Student: The target is a ribosomal L7/L12-like protein from Nocardiopsaceae: MVVAVAGLFDRLLGGSQGPTPLTEEAIDEARLLIAEDKPIQAIKAIREHTGMGLVEAKSVADAIAEGRPVPGAPVANLADRARELRDQDRIADAVRLVATETGMTEDEAARFIGSLD

The starting design is a 93-residue minibinder: SGPTLREAVDQLFELMYELLEMENPSEAEILAQKKKIKAAIEYILDNFPISEKLRKKLEKKAKILMVSDATFKVLLEISEILFAIFKEDAANQ

Computed backbone of the complex, before any changes:
Amino acid sequence: MVVAVAGLFDRLLGGSQGPTPLTEEAIDEARLLIAEDKPIQAIKAIREHTGMGLVEAKSVADAIAEGRPVPGAPVANLADRARELRDQDRIADAVRLVATETGMTEDEAARFIGSLD
Amino acid sequence: SGPTLREAVDQLFELMYELLEMENPSEAEILAQKKKIKAAIEYILDNFPISEKLRKKLEKKAKILMVSDATFKVLLEISEILFAIFKEDAANQ
Repeated sequence: MVVAVAGLFDRLLGGSQGPTPLTEEAIDEARLLIAEDKPIQAIKAIREHTGMGLVEAKSVADAIAEGRPVPGAPVANLADRARELRDQDRIADAVRLVATETGMTEDEAARFIGSLD
Repeated sequence: SGPTLREAVDQLFELMYELLEMENPSEAEILAQKKKIKAAIEYILDNFPISEKLRKKLEKKAKILMVSDATFKVLLEISEILFAIFKEDAANQ
């Protein structure tokens, strides 16, 4: 059952230059820019952090602006993001986020969110 | 051996970033950058197959850019047209 995943990212093998993963820092910077009504600059920031193409960066920026799951976002942030939405009394948005990211039903997502500290 | 459509649009976005990030620009600096943006738009229109519908939209926005005080809004509209051009180009590949 246990799988050795330690070498997965070390094995960016043949990887003379893989794209930089989309980090939470890059997502947070893009989110701030979008909140300031600066979507073109958000696209720029995403491209600078990741090396992704213009169309792919637009998709990320659109997902952020619309509150949809961000393509390639780190999974480790899900609980924190759901908690933030819940704490803002945006329960439907939190449920949609969790259900979309995990594939669980909305009922299961609501239970997950209720279990967060 | 000239740039691809993607490369030309990337260069156009760099010019738009430069305009949007200017700190306290003079009217002359703003106008000079708008001229560069318009020239880059014209290069794209002259060198790549673009549907007549999107060509007319982009030409209109380039003209508005040169006279509008609402620079940010016009650049946003130009960017949406450029994304529509990419979608048509991908469909024709």

How does it sit on the target?

Tutor: Every structure and binding effect here, however plausible, is computed rather than measured. On binder helix 1, Asp10 and Glu21 form salt bridges with target Arg47 and Lys44, respectively. Phe13 rests against target Leu54, Tyr17 against Ile40 and Lys44, and Leu20 against Ile40 and Gln41.

On binder helix 4, Phe72 covers target Asp37, Lys38 and Pro39, where a loop meets a helix. Leu76 meets target Pro39, Ser79 meets Ile40, Phe83 lies against Ile43, Leu54 and Lys58, and Phe86 against Val55.

Student: E21Q changes the glutamate that lies along target Lys44 and pairs with its charge. Is that a concern or not?

Tutor: It is: binding is predicted to worsen, so the start remains the current lead. No reliable pose emerges, but glutamine is similar in size and neutral, which suggests the charge matters.

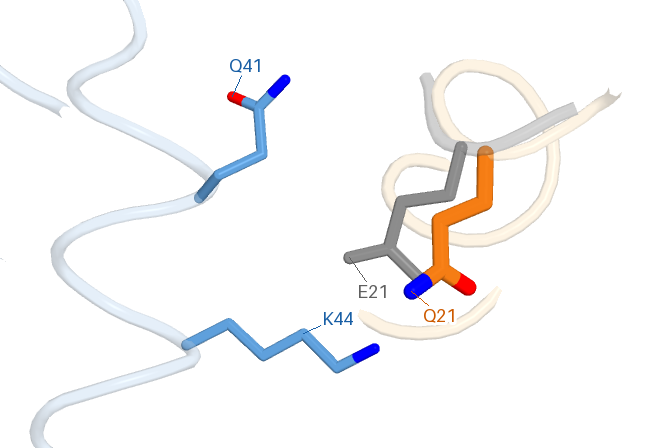
E21Q laid onto the earlier pose near target Gln41 and Lys44, with the old side chain gray, the new one orange and target residues blue. The close-ups each come from a single predicted structure, whose polar contacts are dashed; some don't hold up in repeat predictions, and the text doesn't count them.

Student: Is the design with E21T and F86M the better binder? The old residues touch target Lys44 and Val55.

Tutor: No, it is predicted worse, and its placement is uncertain. Threonine cannot form the salt bridge and methionine replaces a rigid ring with a flexible chain, so either could be responsible.

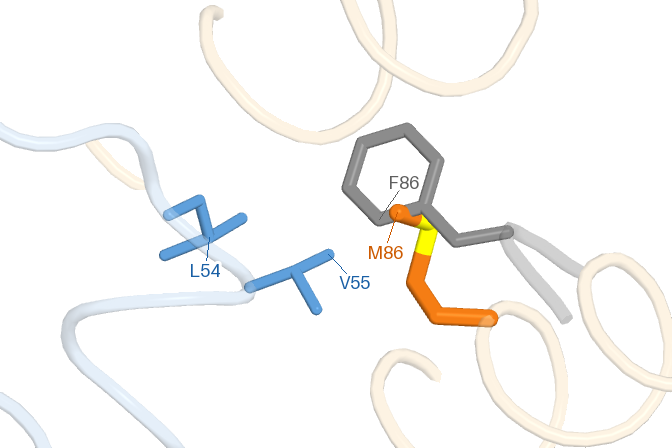
F86M beside target Leu54 and Val55.

Student: Binder Phe83 contacts target Ile43, Leu54 and Lys58, and Phe86 contacts Val55. Do F83K and F86S together weaken or strengthen the grip?

Tutor: They weaken the predicted grip, leaving no dependable pose. Two polar replacements probably cover this greasy patch poorly.

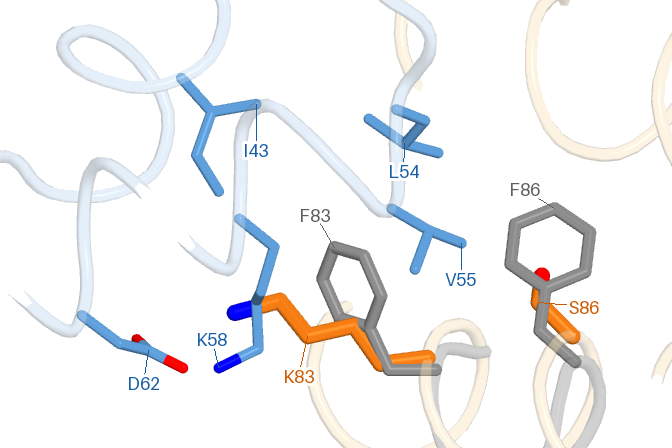
F83K and F86S laid onto the earlier pose near target Ile43, Leu54, Val55, Lys58 and Asp62.

Student: Would binding be better or worse after E80L? Binder Glu80, on helix 4, only grazes target Lys58.

Tutor: Worse, by prediction, with no clear docking position. Even with little direct contact, an acid near that lysine may supply an attraction that leucine cannot.

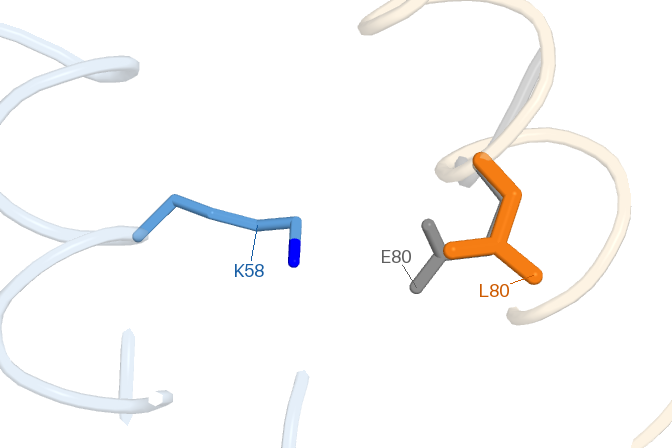
E80L laid onto the earlier pose near target Lys58.

Student: D10F changes the partner of target Arg47, and F72Y the ring over target Asp37, Lys38 and Pro39. Need I worry about the pair, or not?

Tutor: Yes, binding is expected to suffer, and the pose is unresolved. Losing the salt bridge is a plausible cause, though the added hydroxyl may also contribute.

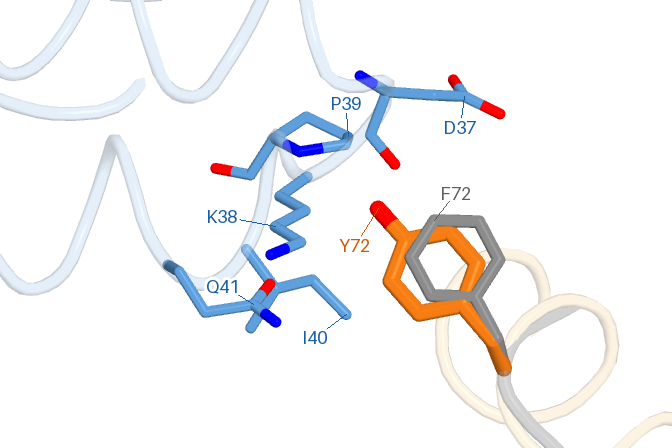
F72Y laid onto the earlier pose near target Asp37 through Gln41.

Student: Binder Arg6, on helix 1, brushes target Val55, while Glu21 pairs with target Lys44. Does R6L with E21D make a better binder?

Tutor: Yes, it is predicted better and becomes the current lead. Leu6 has no lasting target contact. Asp21 keeps the salt bridge without lying along the lysine. The shorter acid may hold that pairing with less flexibility, or removing arginine may ease repulsion from a positively charged face. The two effects cannot be separated here.

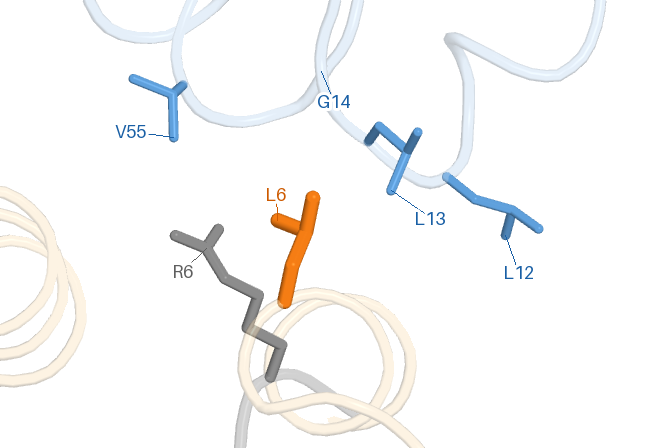
R6L with target Leu12, Leu13, Gly14 and Val55.

Student: Does L75F loosen or tighten the hold? Binder Leu75, on helix 4, just reaches target Ile40.

Tutor: It loosens the predicted hold greatly, and no trustworthy pose remains. So light a contact doesn't explain that, though the ring may be too bulky for the space.

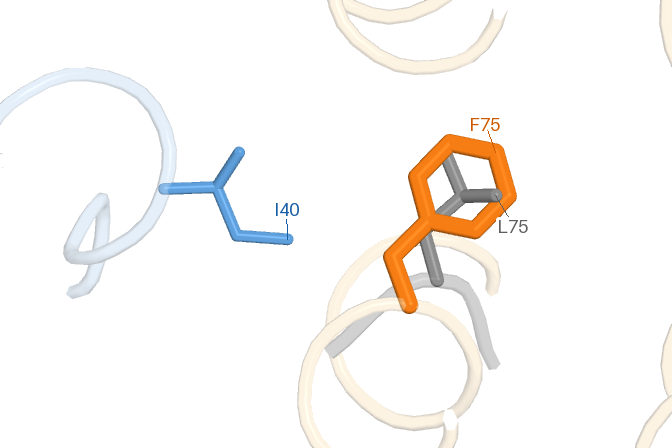
L75F beside target Ile40.

Student: Binder Asp10 pairs with target Arg47, and Tyr17 lies against target Ile40 and Lys44. Better or worse after D10Y with Y17Q?

Tutor: Far worse in the prediction, without a settled pose. The design gives up both a charge pair and a broad aromatic contact, and either loss could matter.

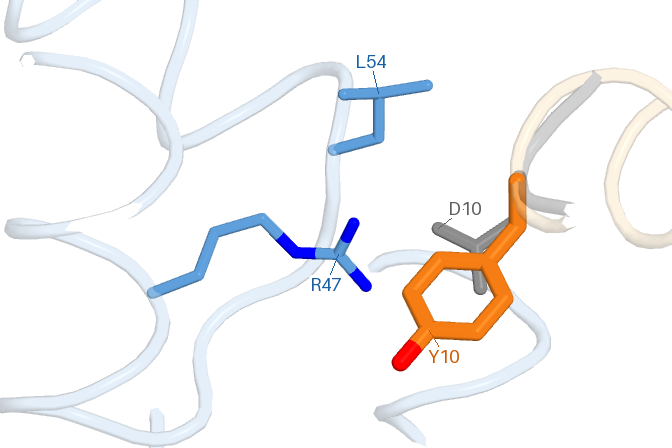
D10Y laid onto the earlier pose near target Arg47 and Leu54.

Student: In the current lead, Glu80 forms a salt bridge with target Lys58, and Phe83 meets target Ile43, Leu54 and Lys58. Is E80R with F83K safe or risky?

Tutor: Binding is predicted to worsen sharply. The arrangement is uncertain, but two new positive charges probably repel target Lys58, and the ring's packing is gone too.

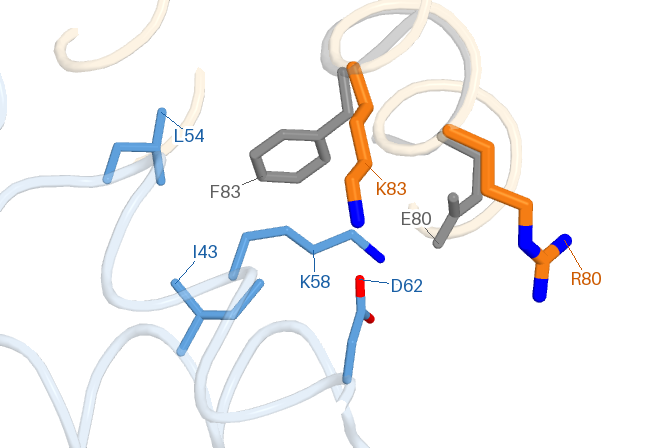
E80R and F83K laid onto the earlier pose near target Ile43, Leu54, Lys58 and Asp62.

Student: Is the F13Y design the better binder? Its old ring rests on target Leu54.

Tutor: No, it is predicted worse. Tyr13 still meets target Leu54, but binder Phe83 loses its contact with target Ile43. The hydroxyl may unsettle the hydrophobic cluster that both rings share.

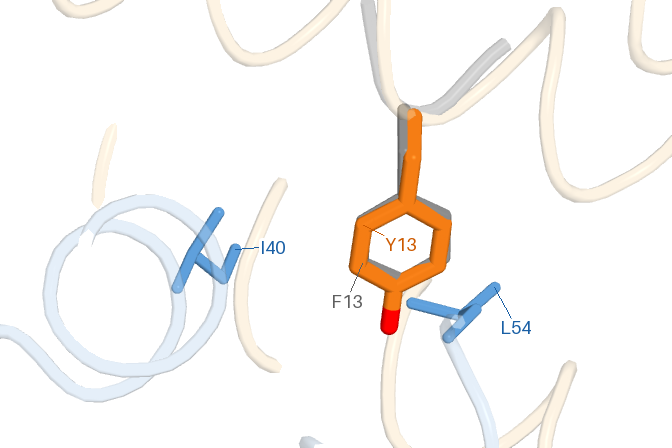
F13Y beside target Ile40 and Leu54.

Student: Binder Leu76 sits against target Pro39. Does L76N weaken or strengthen the grip?

Tutor: It strengthens the predicted grip greatly, and this design becomes the current lead. Asn76 keeps the proline contact and adds a hydrogen bond to the backbone of target Asp37, while binder Phe13 gains contact with target Ile40. Loops often leave backbone groups available, so a small amide likely suits this spot better than a purely greasy side chain.

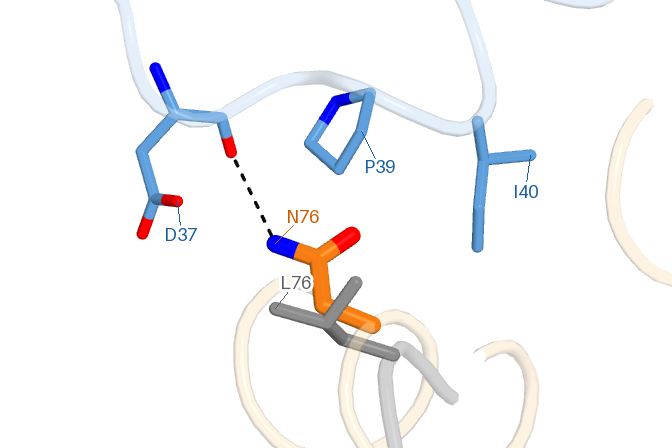
L76N with target Asp37, Pro39 and Ile40.

Student: Would it bind better or worse after F83E, replacing the ring against target Ile43, Leu54 and Lys58?

Tutor: Far worse, as computed, with no convincing pose. An acid might pair with the lysine, but burying a charge against isoleucine and leucine probably costs more than that returns.

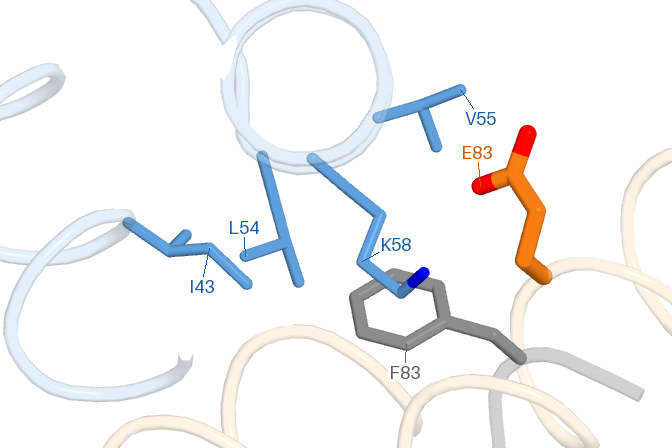
F83E among target Ile43, Leu54, Val55 and Lys58.

Student: F83Y changes that same ring, with the same three neighbours. Any cause for concern?

Tutor: Yes, predicted binding falls steeply, and again the placement is unclear. Being aromatic seems insufficient: the hydroxyl may lack room or a hydrogen-bonding partner.

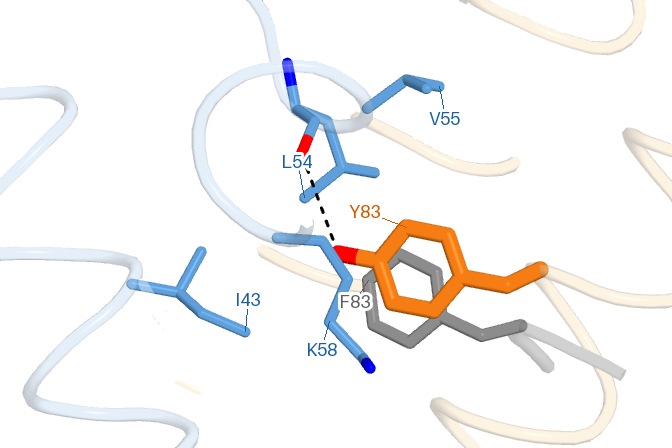
F83Y among target Ile43, Leu54, Val55 and Lys58.

Student: In the current lead, Phe86 only skims target Leu54. Does F86L give the better binder?

Tutor: Yes, it is predicted better and takes over as the current lead. Leu86 lightly touches target Leu54 and Val55. Such faint contacts explain little, though a smaller hydrophobic side chain may fit this edge more easily.

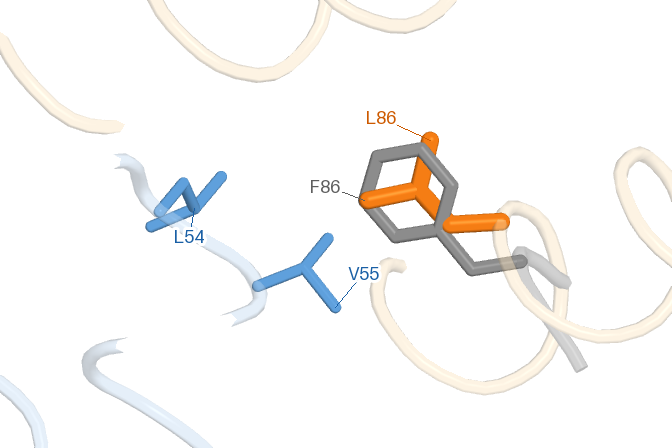
F86L beside target Leu54 and Val55.

Student: Binder Asp21 pairs with target Lys44, and Leu86 brushes target Leu54 and Val55. Do D21E and L86G together tighten or loosen the hold?

Tutor: They loosen the modelled hold greatly, so neither is kept. Glu21 retains the salt bridge and lies along the lysine again, while Gly86 makes no stable contact. Glycine may destabilize helix 4 and uncover the patch, but the longer acid could share the blame.

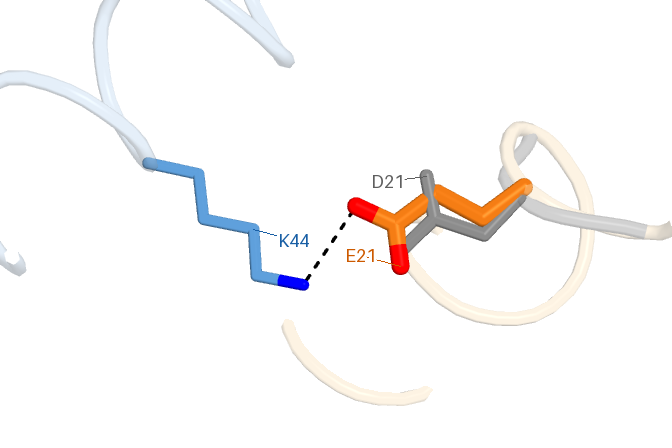
D21E near target Lys44, with the old binder laid onto the new pose.

Student: Binder Lys35, on helix 2, has no consistent target contact. Better or worse after K35N?

Tutor: Neither: predicted binding is similar, and the current lead stays. Asn35 doesn't engage the target either, which probably explains the indifference.

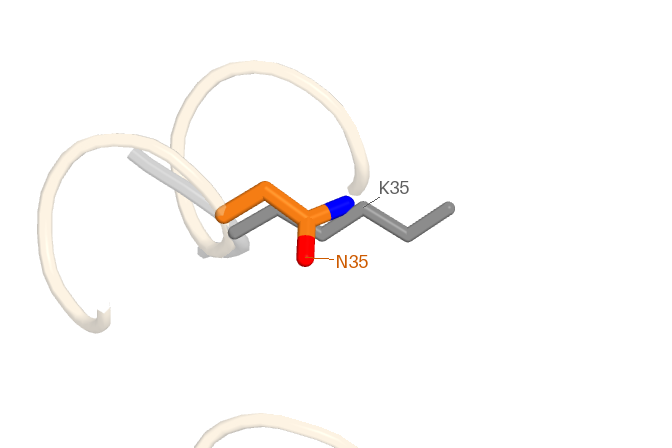
K35N, with no target residue close enough to be drawn.

Student: Which design comes out best overall?

Tutor: The one carrying R6L, E21D, L76N and F86L, predicted to bind far better than the start and with a confidently modelled interface: SGPTLLEAVDQLFELMYELLDMENPSEAEILAQKKKIKAAIEYILDNFPISEKLRKKLEKKAKILMVSDATFKVLNEISEILFAILKEDAANQ

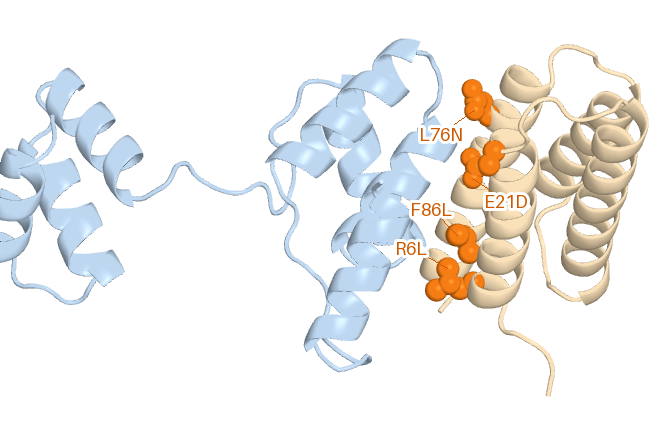
The whole final complex, with the target pale blue, the binder pale orange and side chains that differ from the start as orange spheres.

Student: What does this target want from a binder?

Tutor: The predictions favor a hydrophobic centre flanked by acids. Binder Phe13 and Phe83 cover target Leu54, with Phe83 also reaching Ile43 and Lys58, and both positions prefer phenylalanine to tyrosine. Binder Tyr17, Leu20 and Ser79 surround target Ile40, and Phe72 rests on target Lys38, though no single swap tests those four.

Around that centre, binder Asp10, Asp21 and Glu80 pair with target Arg47, Lys44 and Lys58, respectively. Position 76 does much better in the predictions with asparagine, which reaches the backbone of target Asp37, and position 86 favors leucine over phenylalanine.

The predictions argue against a charge or hydroxyl at binder position 83, a hydroxyl at 13, a bulky ring at 75, and neutral replacements for the acids at 21 and 80. Aromatics at 10 and glycine at 86 also look unfavorable, though they appear only alongside other swaps.